The starting design was a 94-residue minibinder that set a β-sheet and the end of a helix against its target, a protease complex subunit PrcB family protein from Flavobacteriaceae. None of these binders was made or tested; the structures and binding effects are all computed predictions.

Target sequence: MKIILTIFFSFLMSSCPSNNNQETAAMISIYQGSLKGDGSEGFAKQNIVINSSAEWQDFLAKTTVDNQFKDAIDFSKKTVLVAIDSKRNTGGFSIEVSEIIKKEGKFQVTISSEGPKPTDMVTMSLTQPIHIVKINKTSKEIVFVTK

Starting binder sequence: QEFEDEIEEVGVRKVKADNGKDIQLDAYLVRQLDENDPNKIIKTTYVVSVKRDGKTVTQMEFEDIEPPEDGKPTKEHWDYIIKQAKKSLRKLDQ

This is the structural model for those sequences.
Amino acid sequence: MKIILTIFFSFLMSSCPSNNNQETAAMISIYQGSLKGDGSEGFAKQNIVINSSAEWQDFLAKTTVDNQFKDAIDFSKKTVLVAIDSKRNTGGFSIEVSEIIKKEGKFQVTISSEGPKPTDMVTMSLTQPIHIVKINKTSKEIVFVTK
Amino acid sequence: QEFEDEIEEVGVRKVKADNGKDIQLDAYLVRQLDENDPNKIIKTTYVVSVKRDGKTVTQMEFEDIEPPEDGKPTKEHWDYIIKQAKKSLRKLDQ
Repeated sequence: MKIILTIFFSFLMSSCPSNNNQETAAMISIYQGSLKGDGSEGFAKQNIVINSSAEWQDFLAKTTVDNQFKDAIDFSKKTVLVAIDSKRNTGGFSIEVSEIIKKEGKFQVTISSEGPKPTDMVTMSLTQPIHIVKINKTSKEIVFVTK
Repeated sequence: QEFEDEIEEVGVRKVKADNGKDIQLDAYLVRQLDENDPNKIIKTTYVVSVKRDGKTVTQMEFEDIEPPEDGKPTKEHWDYIIKQAKKSLRKLDQ
């Protein structure tokens, strides 16, 4: 069944200590929403790791959501992760960095994608879901896994 | 999650990006296990990290590639992966 991770859960605490051979990393959501889904921004579905202010500013300059990021990020202390979904023909889709655990010397970052339920009414707008989080700076290898 | 995904390193390639910089592609085979049965694999996916100067810049998933029995990408798989990696970097490198 399950142990631990998202589950213990017995509390919904902001940060969870490792048990067994796992260690969770705290993450702070910076932005969750959508890029333009019409292809004009040009992002393919991918997961990006940003470790410098220059990379961050370059990324922001290429999006239509840059006005959502008013606070500076200290890249001597933080790493930014960006999950970018496929382009979608409707609203009702989302993408989430849902969990980060240390496994075998790597960070395993779980990406969860969700679409509208069959009975949902959705907008007929082109979307491209995105989730941006920051974590404590790391030099560990990061592997994203979609669930 | 009682039964965690299995992640296996299955290949490495070094190529040049369209901007002339060296990049390294590290391929992982990710096996998602059944919630209730660790011997049952419900999904396999290639996940490929695009690295520059030893650091992951971006990462792609390839659900449309069927892994061979040994899990290692074929030459044709690598040709496709390299093409997609350059495409993913195109926007980041502008």

In the model, the binder's fourth strand paired with a target strand, with backbone hydrogen bonds from binder Val57 and Gln59 to target Val49 and Asn47. Across the sheet, binder Ile7, Tyr28 and Val30 covered target Val143 and Val145, while binder Glu4, Glu9 and Lys51 formed salt bridges with target Lys103, Lys106 and Glu141, respectively. The helix ended beside target Phe43 and Lys62. Each candidate was built from the best design so far, and its mutations were carried forward only if it ranked higher.

## Candidate 1: Lys91 to Pro

Binder Lys91, near the end of the helix, hydrogen-bonded to the backbone of target Glu41 and lay against Phe43 and Lys62. With proline there, predicted binding deteriorated sharply versus the starting design. No reliable pose emerged. Proline lacks both lysine's amine and a backbone NH, so it may have cost a bond and unsettled the helix end in this particular sequence.

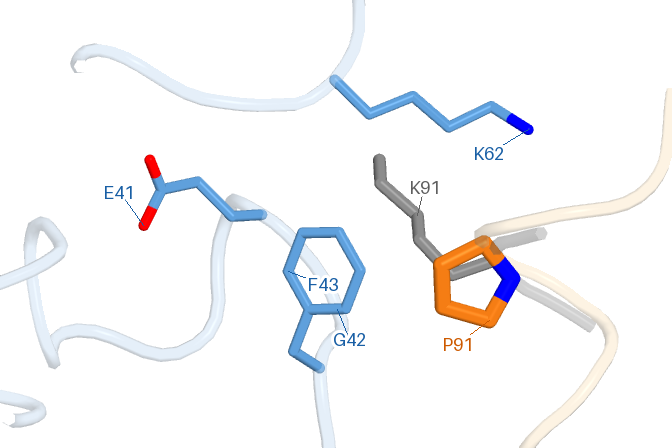
Lys91 to Pro, with the old side chain in gray, the new one in orange, and target Glu41, Gly42, Phe43 and Lys62 in blue. The close-ups each come from a single predicted structure, whose polar contacts are dashed; the text follows the consensus of the predictions, so the two can differ.

## Candidate 2: Thr58 to Ala

On the fourth strand, binder Thr58 hydrogen-bonded to target Gln46 and the Asn47 backbone, and rested on Ile48. In the alanine variant, predicted recognition of the target was far poorer. The complex could not be modelled with confidence, plausibly because alanine has no hydroxyl to secure the paired strands.

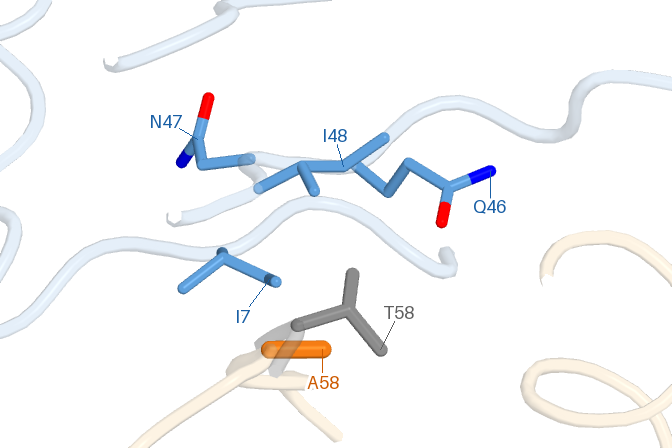
Thr58 to Ala, with target Gln46, Asn47 and Ile48.

## Candidate 3: Thr58 to Val

Valine kept the branched shape of binder Thr58 but offered a methyl in place of the hydroxyl near target Gln46 and Asn47. The computed change in binding was a large decrease, again without a trustworthy pose. Shape alone was apparently insufficient at this polar spot.

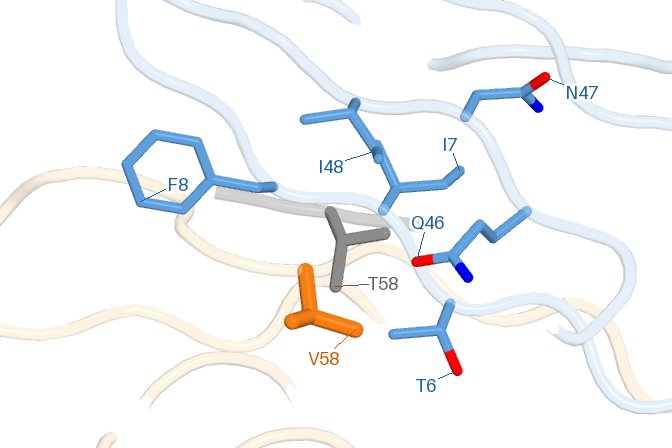
Thr58 to Val, with target Gln46 through Ile48 and Thr6 through Phe8.

## Candidate 4: Gln32 to Asn and Gln59 to Phe

Binder Gln32, on the second strand, only grazed target Thr146 and Lys147. Binder Gln59, besides pairing with target Asn47, hydrogen-bonded to the backbone of Ile142 and Phe144 and lay against Val143 and Phe144. Together, the mutations were predicted to be strongly detrimental, and the binder's placement was uncertain. Losing the Gln59 amide seems the likelier cause, although neither change was tried alone.

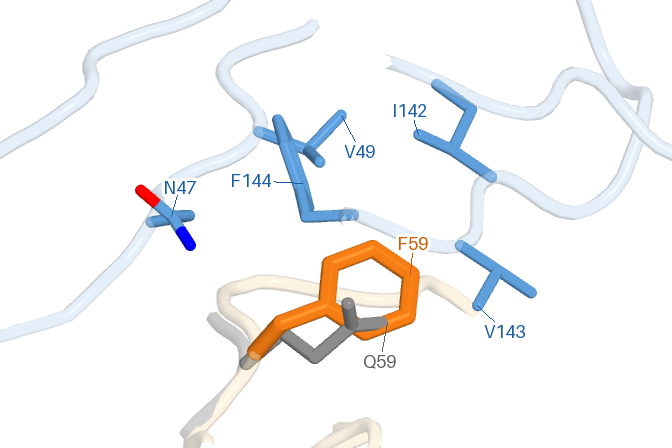
Gln59 to Phe, laid onto the earlier design's pose, with target Asn47, Val49 and Ile142 through Phe144.

## Candidate 5: Thr58 to Ser

Serine retained the hydroxyl that binder Thr58 presented to target Gln46 and Asn47, and dropped the methyl. This variant was predicted to bind far more loosely than the start. Ser58 still touched target Ile48, but both hydrogen bonds disappeared, as did one from binder Glu4 to target Gln22. Taken with alanine and valine, this suggests that the site needs both a hydroxyl and the branching that orients it.

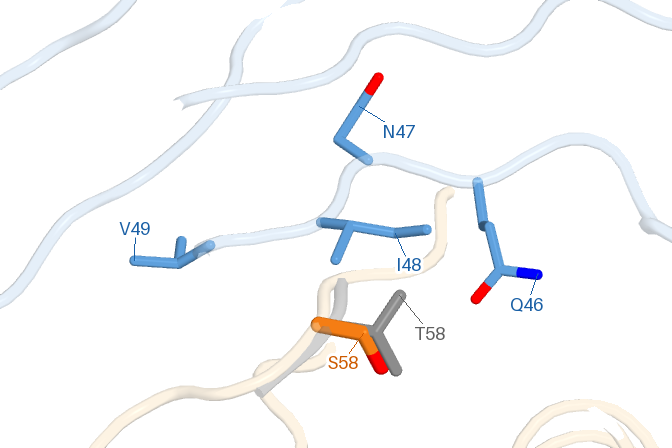
Thr58 to Ser, with target Gln46 through Val49.

## Candidate 6: Thr56 to Trp

Binder Thr56 sat on the fourth strand against target Val49. With tryptophan, modelled binding deteriorated severely. There was no dependable structure to inspect, but so large a ring may have crowded the strand pairing.

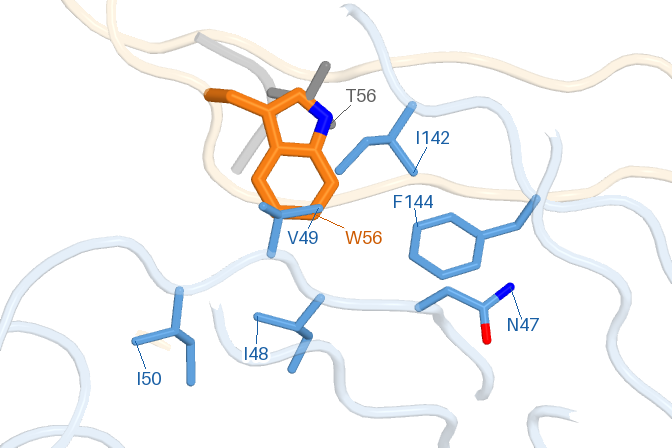
Thr56 to Trp, laid onto the earlier design's pose, with target Asn47 through Ile50, Ile142 and Phe144.

## Candidate 7: Ser88 to Ala

In the helix, binder Ser88 made only glancing contact with target Ala44 and Gln46. In the alanine variant, predicted recognition was better, and this became the best design so far. Ala88 merely brushed Gln46, and binder Glu4 lost its hydrogen bond to target Gln22, so the contacts do not explain the gain. Alanine's stronger preference for helices may have steadied this segment.

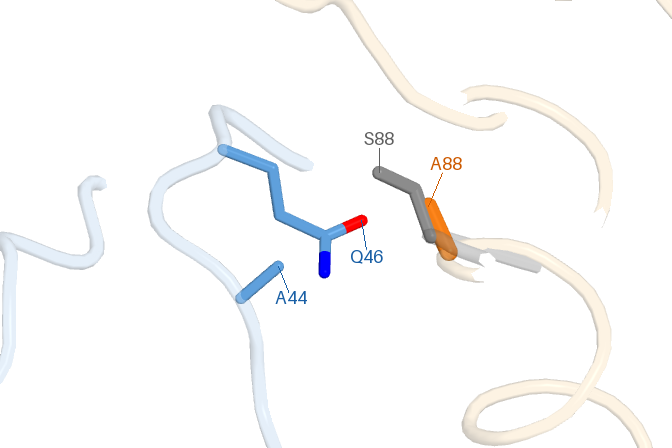
Ser88 to Ala, with target Ala44 and Gln46.

## Candidate 8: Gln59 to Ser and Leu92 to Phe

Binder Gln59 bridged target Asn47 and the Ile142 to Phe144 stretch, while binder Leu92, in the helix, made a backbone hydrogen bond to target Lys62. The two mutations brought a large decrease in predicted binding. Ser59 kept the strand pairing and touched Phe144 but lost the bonds to Ile142 and Phe144. Phe92 lay against target Ile48, and contacts rearranged elsewhere on the sheet. Serine was probably too short to bridge, though the phenylalanine may share the blame.

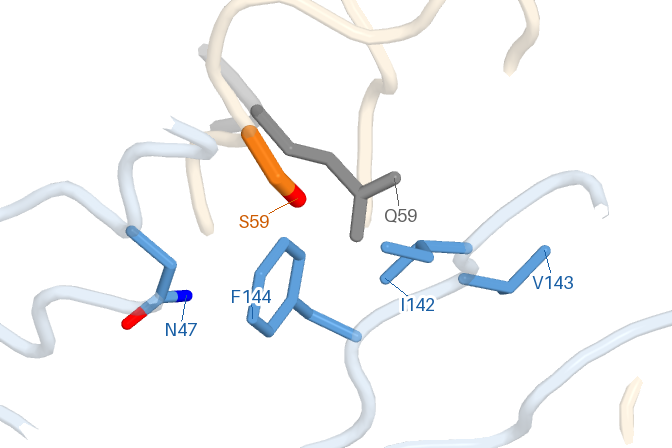
Gln59 to Ser, with target Asn47 and Ile142 through Phe144.

## Candidate 9: Ser49 to Thr

Binder Ser49, on the third strand, lightly touched target Glu141 and Ile142. The computed verdict on threonine was strongly detrimental. Thr49 made no lasting contact, and the binder shifted, with its first strand losing contacts to target Lys103 and Gln108 while its fourth gained others. The local contacts do not show why an added methyl mattered so much.

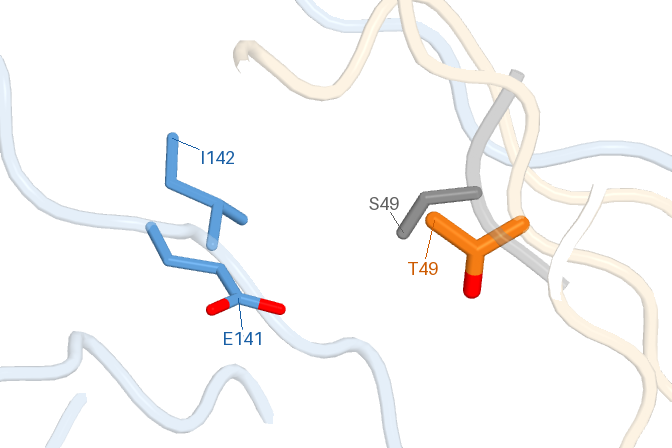
Ser49 to Thr, with target Glu141 and Ile142.

## Candidate 10: Lys91 to Pro alongside Ala88

In the design carrying Ala88, binder Lys91 bonded to the backbone of target Glu41 and lay along Glu41, Gly42, Phe43 and Lys62. The proline variant was predicted to bind more tightly, and the mutation was kept. Pro91 nestled against Gly42 and Phe43. Binder Ala88 gained a backbone hydrogen bond to target Gln46, and binder Leu92 traded its bond to Lys62 for contact with target Ile48.

The compact ring probably let the helix seat more snugly. Only position 88 distinguished this sequence from candidate 1, so proline's benefit appeared to depend on the alanine a turn earlier.

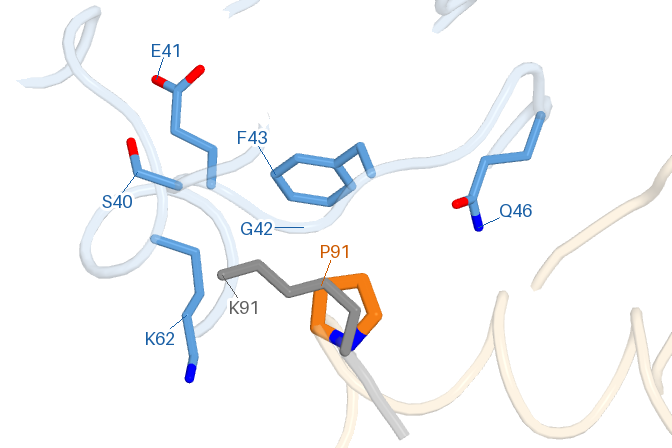
Lys91 to Pro, with target Ser40 through Phe43, Gln46 and Lys62.

## Candidate 11: Ala17 to Asp

Binder Ala17, on the first strand, had no persistent contact with the target. With aspartate, predicted binding deteriorated versus the best design so far. Asp17 made no such contact either, yet the pose moved. Aspartate is generally a poor strand former, so the effect may have passed through the binder's own fold.

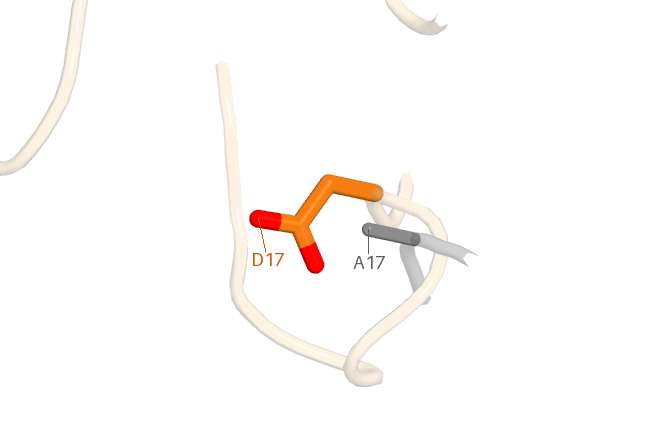
Ala17 to Asp, with no target residue near enough to be drawn.

## Candidate 12: Gln59 to Asn

This mutation kept the amide with which binder Gln59 reached the backbone of target Ile142 and Phe144, but shortened the side chain by one methylene. Modelled recognition was far poorer, and no convincing pose was found. Reach probably mattered as much as chemistry, which also fits the double mutants carrying serine or phenylalanine here.

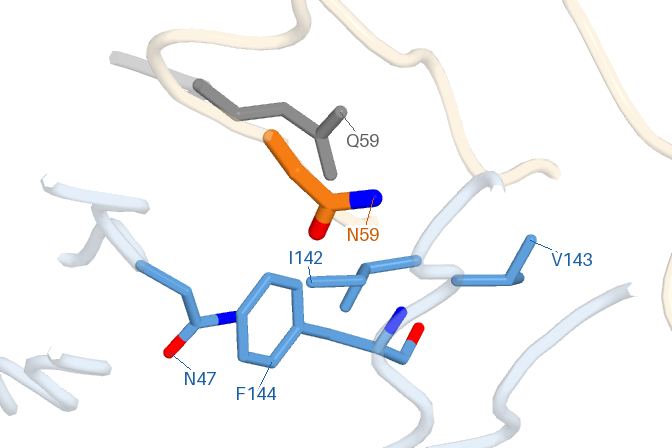
Gln59 to Asn, with target Asn47 and Ile142 through Phe144.

## Candidate 13: Pro91 to Phe

Binder Pro91 rested against target Gly42 and Phe43. For phenylalanine, the predicted change in binding was a steep decrease. The pose was too uncertain to interpret, but a projecting aromatic ring may not fit where compact proline or flexible lysine could.

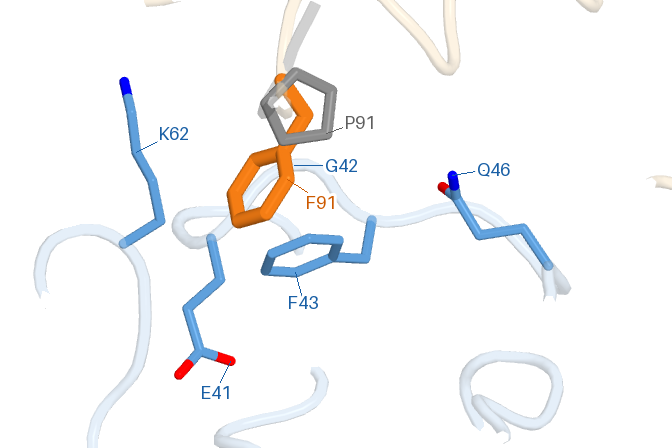
Pro91 to Phe, laid onto the earlier design's pose, with target Glu41 through Phe43, Gln46 and Lys62.

## Candidate 14: Ser49 to Tyr

By now binder Ser49 only skimmed target Ile142. Tyrosine was predicted to be roughly inconsequential and was not kept. It lay against target Val143 and hydrogen-bonded to the Phe144 backbone, but the pose shifted. Among other changes, binder Asp5 and Glu9 lost their salt bridges to target Lys147 and Lys106, so gains and losses may have cancelled. Bulk alone therefore seems an unlikely explanation for the earlier threonine result.

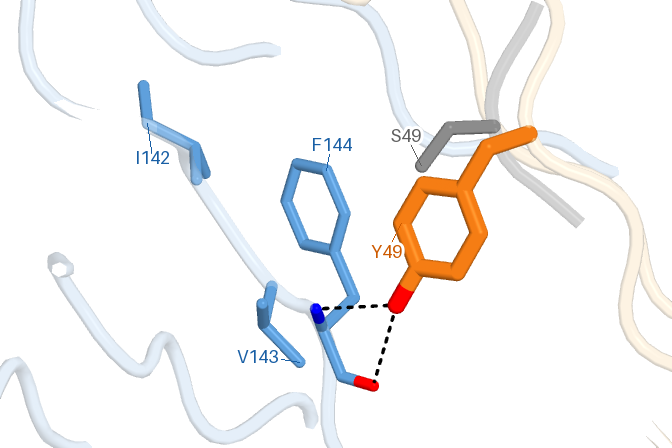
Ser49 to Tyr, with target Ile142, Val143 and Phe144.

## Candidate 15: Glu2 to Asn and Asp5 to Val

Binder Glu2, in the N-terminal loop, had no regular partner on the target, while Asp5, on the first strand, formed a salt bridge with target Lys147. The double mutant was predicted to bind more tightly, and both mutations were carried forward. Asn2 remained free, Val5 made a backbone hydrogen bond to target Lys103, and binder Phe3 settled onto target Thr110, Val145 and Thr146. Valine may have firmed up the strand and positioned Phe3, but the two mutations were not separated, so the credit belongs to the pair.

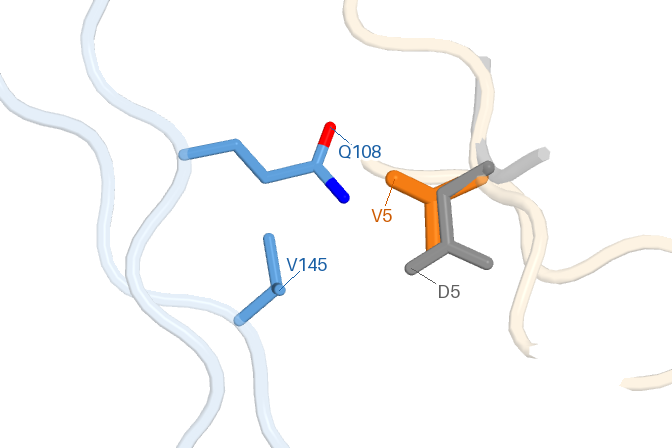
Asp5 to Val, with the old binder laid onto the new pose beside target Gln108 and Val145.

## Candidate 16: Gln32 to Gly

Binder Gln32 had only a marginal contact with target Thr146. With glycine, predicted binding held about steady, so glutamine stayed. Gly32 did not engage the target, while binder Val5 picked up contact with target Val145. The side chain at position 32 seemed to contribute little.

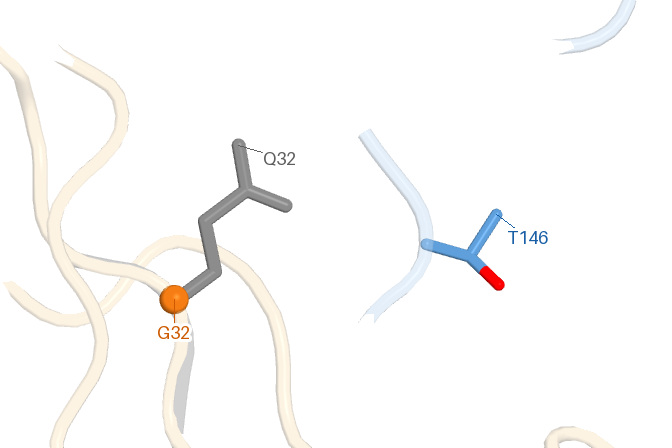
Gln32 to Gly, with target Thr146.

## Candidate 17: Glu4 to Asp and Ala88 to Leu

Binder Glu4, on the first strand, formed a salt bridge with target Lys103, and the backbone of binder Ala88 bonded to target Gln46. In this variant, predicted recognition was far poorer. Asp4 preserved the salt bridge, but Leu88 pressed against Gln46 without the hydrogen bond, and binder Pro91 and Leu92 came away from target Gly42, Phe43 and Ile48. Leucine may have propped the helix off the surface, although a contribution from Asp4 cannot be excluded.

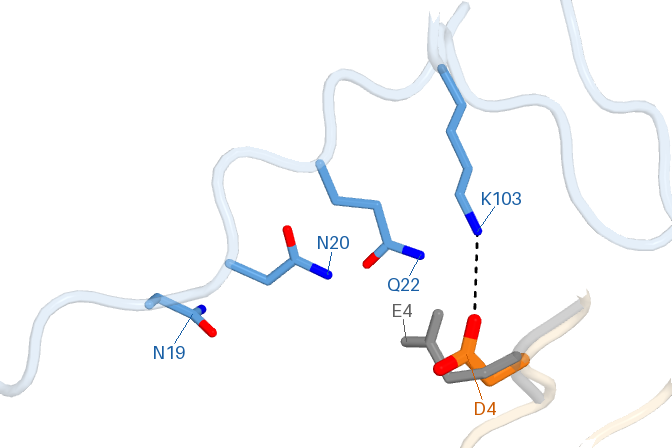
Glu4 to Asp, with target Asn19, Asn20, Gln22 and Lys103.

## The best design and what the target favors

Candidate 15 was the best overall, carrying Glu2 to Asn, Asp5 to Val, Ser88 to Ala and Lys91 to Pro. Its predicted binding was far better than that of the start, and its interface was modelled with confidence.

Final binder sequence: QNFEVEIEEVGVRKVKADNGKDIQLDAYLVRQLDENDPNKIIKTTYVVSVKRDGKTVTQMEFEDIEPPEDGKPTKEHWDYIIKQAKKALRPLDQ

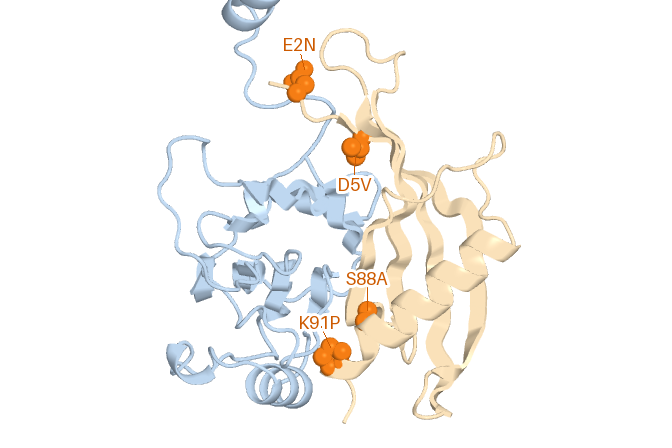
The whole final complex, with the target in pale blue, the binder in pale orange and the side chains that differ from the start as orange spheres.

The predictions favor a binder whose fourth strand pairs with target Asn47 and Val49 and carries precisely sized polar side chains: threonine at 58 for target Gln46 and Asn47, and glutamine at 59 to reach the backbone of target Ile142 and Phe144. In the helix, they favor compact residues, with alanine at 88 and, in its company, proline at 91 against target Gly42 and Phe43, leaving Leu92 on target Ile48.

Around that core, the best model used binder Phe3, Ile7, Tyr28 and Val30 to cover the hydrophobic patch at target Val143 and Val145, with complementary charges facing target Lys103, Lys106 and Glu141, though most of those binder positions were never varied. Asn2 and Val5 were favored as a pair, and position 32 tolerated glycine. The predictions argue against shortening binder residues 58 and 59 or removing their polar groups, against large rings at 56 or 91 and probably bulk at 88, and against threonine at 49 or aspartate at 17, both of which moved the pose without a lasting contact of their own.